The surface covered by the binder centered on a helix of the target, a SWIM-type domain-containing protein, where charged side chains lay beside a methionine and a glutamine. Neighboring strand and loop residues completed the site. The binder was a nanobody, numbered here sequentially along its chain, as is the target. All structures and outcomes came from a predictive model, and binding was never measured.

Target sequence: MSSSYIGKVDKARRYAEEPDRVYIHTMEASFTGNHNTYRVGYHDGEWRCECAFFATRGICSHIMALQRMLDEMLAGQAAQEEAAV

Starting nanobody: DVQLVESGGGLVQPGGSLRLSCAASGFTFSRHYMGWFRQAPGKEREFIGAINDSGGTTYYADSEQGRFTISRDNSKNTLYLQMNSLRPEDTAVYYCAKILNGTRNLRNVELLAYWGQGTLVTVSS

Here is the predicted structure of the unmutated complex.
């Protein structure tokens, strides 16, 4: 067993403490809510969720929770003002 | 823990200027959009504007009349609001806000921000 893996494990432990090195461009996850499980997707600032509230409002508690959890790791200067103004 | 501390508020005469500062800690400042809000007595909190992570792009509320300028210094983890031509109706508590990454629509910023304690600005003759 080569000692080169020991150095890689040590580096991995350091990286795991530095979430701002990570830039998530695309993600898909299952989010378990109180009553159902929903598929939630993210692509460069654009969110999607299977839940009905997202379908009508374009945002939901599942998305807002993921934004809080992943914050530092979410890629993107994808915040865009709507075309108005 | 995210901490945002506003300063620079005070009493100023109409037509005067003030520069507010917001010292940020507990997060990677240079990776986040930042914003300013204010709340006048008896009114709901009002969006003033936001600035992107590098400071290269600013966004102002439709009601903003060009008297306020948002800037940031990423080397000092500090957000600024330069206020000119102040009027009595600008009297409010001014809040610094950290905007969560992944926020696409600035209309949702109030739902997706962490807030400071605020600094009081009083414009009175």
């Amino acid at each position: 067993m080569s000692s080169s893996y020991i150095g890689k494990v040590d580096k991995a432990r350091r990286y795991a403490e530095e979430p701002d090195r990570v830039y998530i461009h695309t993600m898909e996850a299952s989010f378990t809510g109180n009553h159902n499980t929903y598929r939630v997707g993210y692509h460069d600032g654009e969110w999607r969720c299977e839940c009905a509230f997202f379908a009508t409002r374009g945002i939901c508690s599942h998305i807002m929770a993921l934004q809080r959890m992943l914050d530092e790791m979410l890629a993107g200067q994808a915040a865009q003002e709507e075309a108005a103004v | 823990d995210v901490q945002l501390v506003e300063s620079g508020g005070g009493l100023v005469q109409p037509g005067g200027s003030l520069r507010l500062s917001c010292a940020a800690s507990g997060f990677t400042f240079s990776r986040h959009y930042m914003g300013w809000f204010r709340q006048a007595p008896g009114k709901e909190r009002e969006f003033i504007g936001a600035i992107n992570d590098s400071g290269g792009t600013t966004y102002y509320a439709d009601s903003e009349q060009g008297r306020f300028t948002i800037s940031r210094d990423n080397s000092k983890n500090t957000l600024y609001l330069q206020m000119n031509s102040l009027r009595p109706e600008d009297t409010a508590v001014y809040y610094c806000a950290k905007i969560l990454n992944g926020t696409r629509n600035l209309r949702n910023v109030e739902l997706l921000a962490y807030w400071g304690q605020g600094t009081l600005v009083t414009v009175s003759s």

Of the nanobody's binding loops, CDR1 and CDR3 made most of the initial contacts. Its T28 hydrogen-bonded to target E72, its H32 and K98 converged on target D71, and its L100 and L112 lay against the helix. Each variant was built on the best design so far, the incumbent, and compared with it.

The first variant combined R104→N and N108→F in CDR3. R104 had shared a backbone hydrogen bond with target Q80, while N108 only grazed target I59. The pair was favored by the calculation and carried forward. N104 now rested on target G45 and hydrogen-bonded to its backbone, and F108 lay against target G58 and I59. An aromatic ring plausibly covered that nonpolar patch better than a small amide, although either mutation could have supplied the gain.

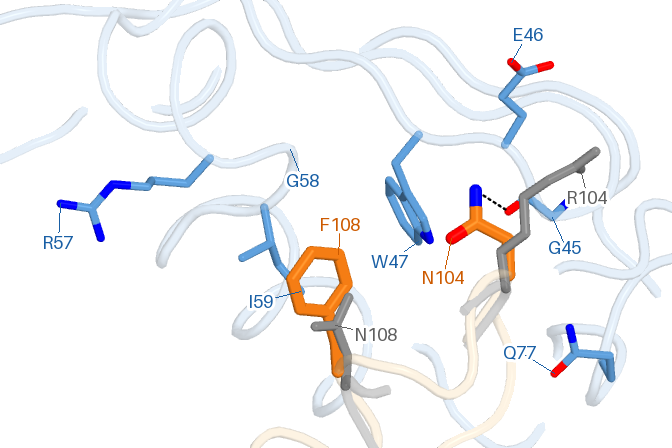
R104→N and N108→F near target G45, G58 and I59, with old side chains gray, new ones orange and target residues blue. In every panel, a dashed line is a polar contact in that particular model; the text follows the consensus of the predictions, so the two can differ.

Next came G56→D, at a CDR2 position without lasting target contact, and L100→Y, where leucine leaned on target R68 and D71. This variant ranked higher and became the incumbent. D56 found no steady partner, and Y100 kept the leucine's neighbors. Tyrosine may suit this charged surface by offering a broad ring with a polar tip, but the contacts did not explain the gain.

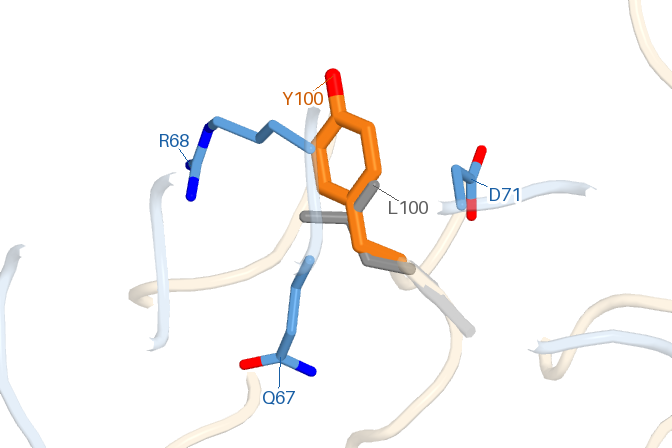
L100→Y beside target Q67, R68 and D71.

L106→N and F108→H replaced a leucine that brushed target E82 and the ring covering target G58 and I59. The calculation strongly disfavored the result. N106 just reached target I59, and H108 held no stable contact. Elsewhere, binder H32 gained contact with target E72, while binder N101 lost its backbone hydrogen bond to target Q67. The more polar histidine was perhaps a poor cover for the patch.

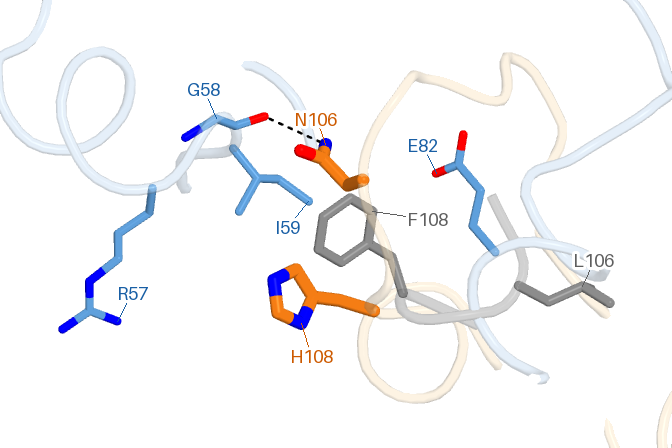
L106→N and F108→H near target G58, I59 and E82, with the old binder superimposed on the new pose.

H32→Y, R107→V and L111→W were tried together. H32 had hydrogen-bonded to target D71 and R107 to the backbone of target R57, while L111 touched target M64 and bonded through its backbone to target R68. The variant ranked far lower, and the model could not place it reliably. Lost hydrogen bonds or crowding by the larger rings could have been responsible.

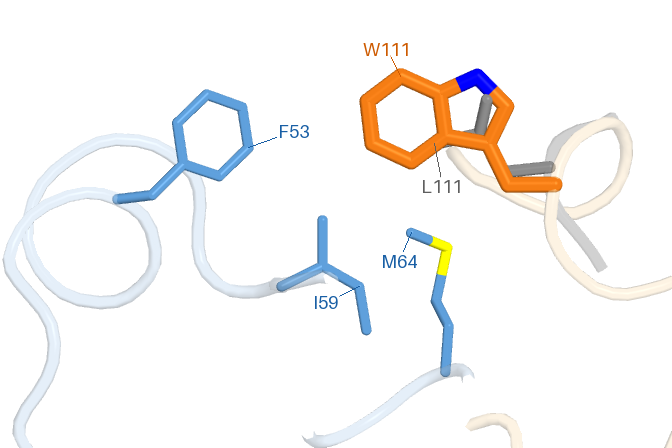
L111→W near target F53, I59 and M64.

Another variant joined R31→N and Y33→V in CDR1 with V109→I in CDR3. In the incumbent, R31 hydrogen-bonded to the backbone of target D20, and the other two had no persistent partner. The mutations were expected to help, and all three passed into the new incumbent. N31 lightly touched target E72 and G76, V33 grazed target Q77, and I109 made no steady contact. Such faint contacts left the improvement unexplained.

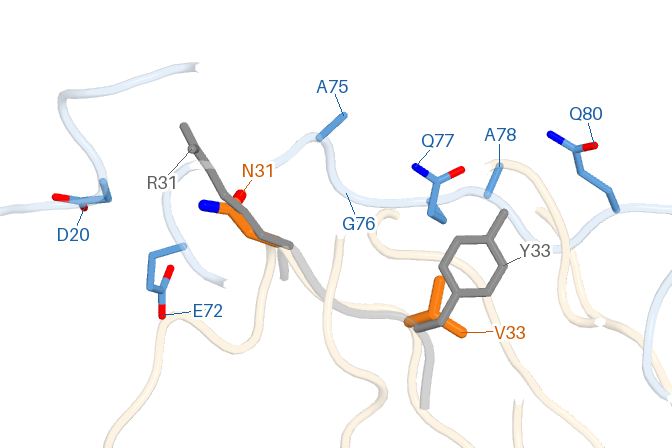
R31→N and Y33→V near target D20, E72, G76 and Q77.

V33→P, Y100→T and N104→S followed. Y100 lay across target Q67, R68 and D71, whereas V33 skimmed target Q77 and N104 now only skirted the target around G45 and Q80. By the model, this variant was much less likely to bind, and no dependable pose emerged. Threonine may have been too short to replace the ring, or proline may have distorted CDR1.

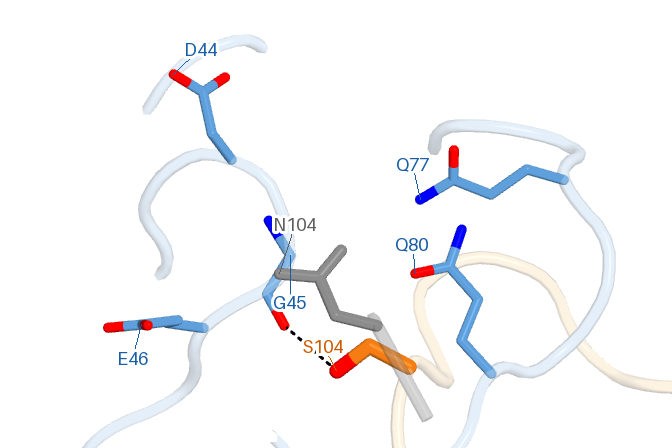
N104→S near target D44, G45, E46 and Q80.

K98→H and T103→L altered a lysine that formed a salt bridge with target D71 and a threonine loosely touching target G45, Q67 and Q77. They were expected to hurt badly. The binder's placement became uncertain, possibly because histidine, shorter and mostly uncharged, could not sustain the salt bridge.

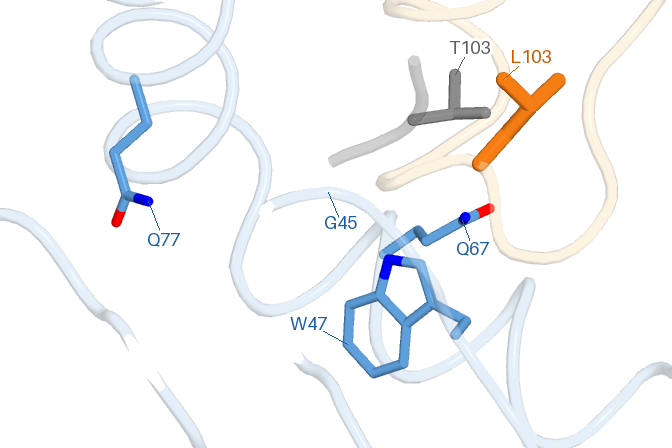
T103→L among target G45, W47, Q67 and Q77.

Y100→L, N104→R and F108→N restored starting residues at positions facing, respectively, the target's helix, its G45 region, and its G58 and I59. The combination ranked far below the incumbent. L100 kept the helix contacts, N108 met target I59, and R104 gained a salt bridge to target E46 and hydrogen bonds to the target backbone at D44, G45 and Q80. Binder N31 reached target A75, but binder G102 lost its backbone bond to that residue, and binder L112 left target Q67. The added polar contacts apparently could not make up for removing both aromatic rings.

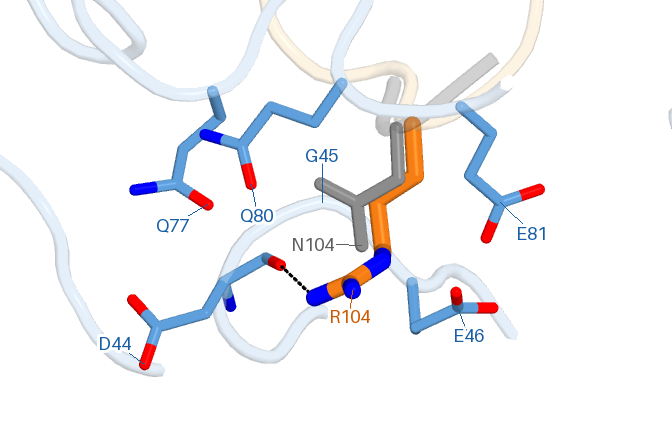
N104→R beside target D44, G45, E46 and Q80.

T28→E and L112→M changed a threonine hydrogen-bonded to target E72 and a leucine seated on target M64 and Q67. The pair was heavily disfavored, with no trustworthy arrangement of the complex. Glutamate could have been repelled by target E72, and flexible methionine may have fitted less snugly than leucine.

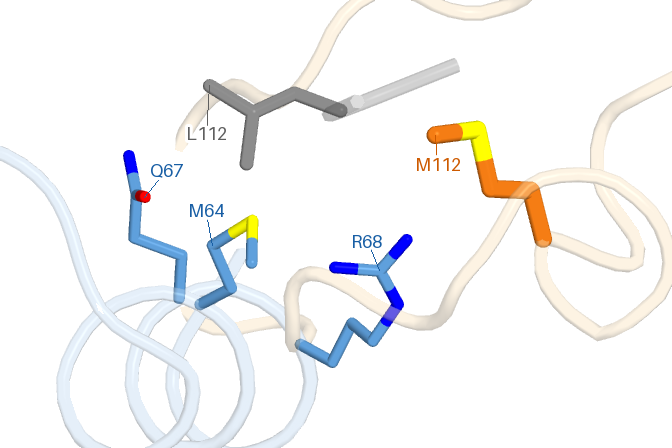
L112→M near target M64, Q67 and R68, overlaid on the incumbent's pose.

In N52→D and F108→R, the old residues had rested on target A78 and on target G58 and I59, respectively. Binding became far less likely, by the model, which found no convincing pose. Both mutations put charge where the partners had been nonpolar, probably making burial costly.

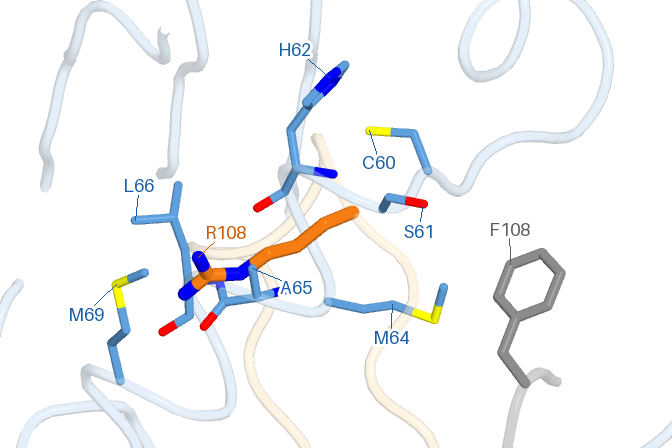
F108→R in the incumbent's pose, with target C60, S61, H62 and M64.

V33→H and L111→E replaced a valine at the fringe of target Q77 and the leucine adjoining target M64 and R68. This variant ranked much lower. Its contacts could not be assigned, but a carboxylate would be an unlikely substitute for leucine against methionine.

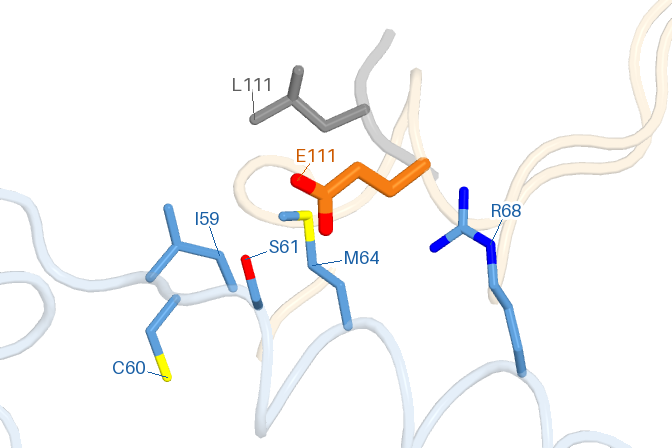
L111→E near target I59, M64 and R68, overlaid on the incumbent's pose.

The same positions, with the same original partners, then received V33→Y and L111→N. The calculation strongly disfavored them and left the pose unresolved. Because earlier incumbents had tolerated Y33, suspicion fell on the loss of nonpolar contact with target M64, although L111→N was not tested alone.

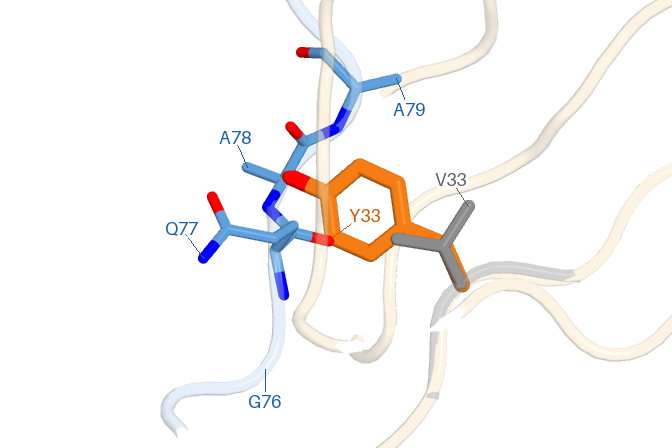
V33→Y in the incumbent's pose, beside target G76, Q77 and A78.

T103→E, N104→G and L106→F reworked the middle of CDR3, where T103 and N104 brushed the target around G45 and L106 now sat on target A79. The set was expected to hurt substantially, and no reliable complex was predicted. Added charge, a looser backbone and extra bulk were all possible causes.

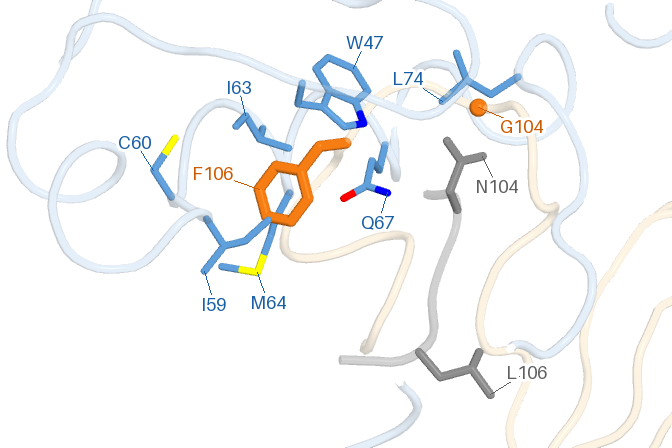
L106→F and N104→G in the incumbent's pose, with target W47, I59, M64 and Q67.

Y100→D and F108→L exchanged the rings lying on the target helix and on target G58 and I59. The variant ranked far lower and could not be positioned with confidence. Aspartate may have been repelled by target D71, while leucine offered less surface than phenylalanine.

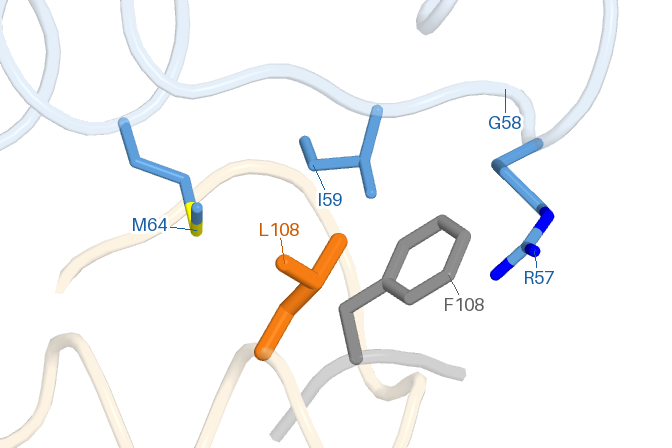
F108→L near target G58, I59 and M64, overlaid on the incumbent's pose.

N31→R, Y100→L and N104→T changed the tyrosine on the target helix and two lightly engaged asparagines, N31 near target E72 and G76 and N104 near target G45. The model judged this variant much less likely to bind. R31 hydrogen-bonded to the backbone of target E72 and L74, L100 kept the tyrosine's partners, and T104 rested on target G45. Binder Y59 moved from target E81 to A78, which binder V33 also reached, and binder N101 settled against target D71. These contacts did not account for the drop, though it was consistent with a preference for tyrosine at position 100.

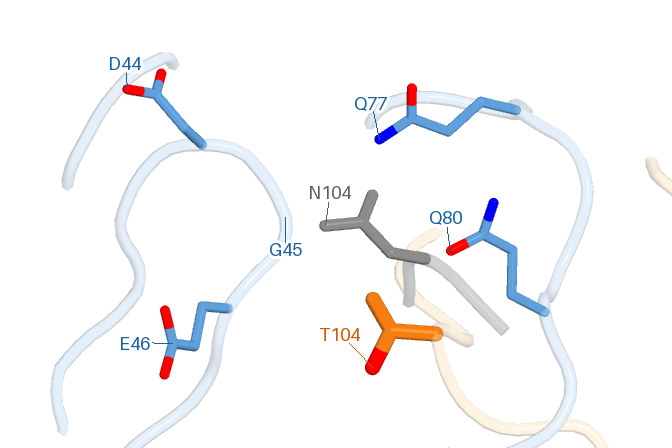
N104→T near target D44, G45, E46 and Q80.

F108→V and L112→S shortened the side chains covering target G58 and I59 and target M64 and Q67. They were sharply disfavored by the calculation. No clear pose remained, plausibly because too much nonpolar surface had been removed.

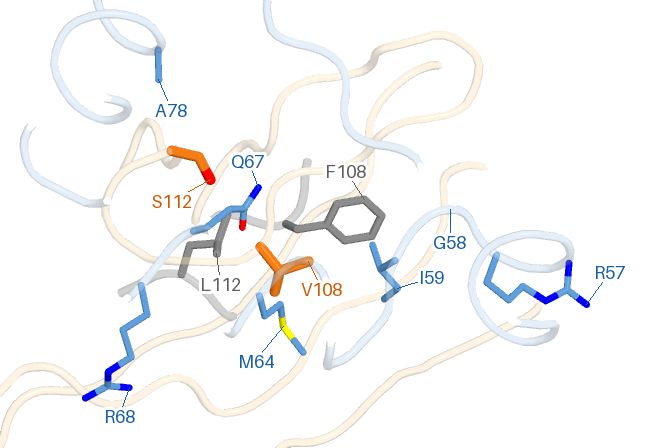
F108→V and L112→S near target G58, I59, M64 and Q67.

N52→T and L112→I replaced the asparagine on target A78 and the leucine on target M64 and Q67 with residues of similar size. The result ranked far lower, and its placement was uncertain. Both new side chains branch next to the backbone, suggesting that shape mattered at one or both sites.

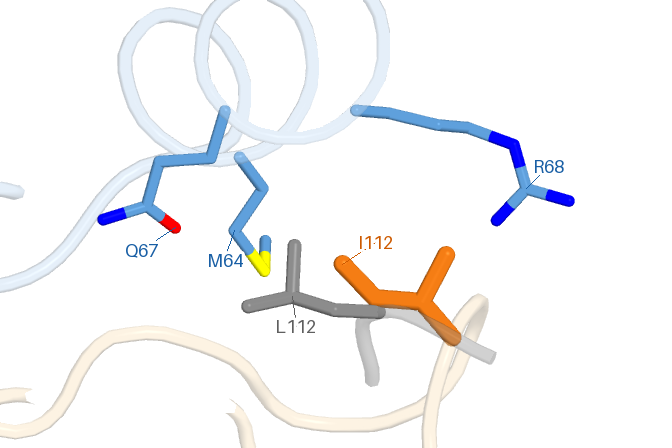
L112→I beside target M64, Q67 and R68.

The best design overall was therefore the fifth variant, carrying R31→N, Y33→V, G56→D, L100→Y, R104→N, N108→F and V109→I. It ranked far higher than the start, and its interface was predicted with moderate confidence.

Final nanobody: DVQLVESGGGLVQPGGSLRLSCAASGFTFSNHVMGWFRQAPGKEREFIGAINDSGDTTYYADSEQGRFTISRDNSKNTLYLQMNSLRPEDTAVYYCAKIYNGTNNLRFIELLAYWGQGTLVTVSS

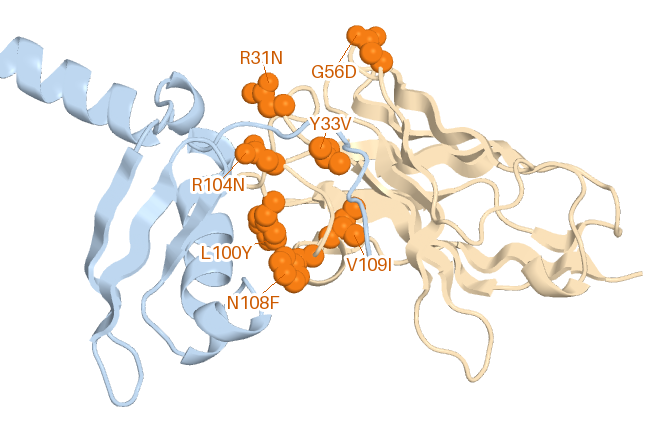
The final complex, with the target pale blue, the binder pale orange and side chains that differ from the start as orange spheres.

The predictions favored a binder that met the target helix with both polar and nonpolar groups. Binder T28 offered a hydroxyl to target E72, H32 and positively charged K98 engaged target D71, and the backbone of binder N101 and G102 bonded to target W47, Q67, D71 and A75. Around them, the preferred binder residues were aromatic Y100 across the helix, aromatic F108 over target G58 and I59, and leucines at 111 and 112 against target M64. Because mutations always came in groups, these individual preferences remain inferences. By the model, the changes to avoid were replacing either ring, removing the lysine, altering the leucines' shape or polarity, and placing acidic side chains beside target D71 or E72.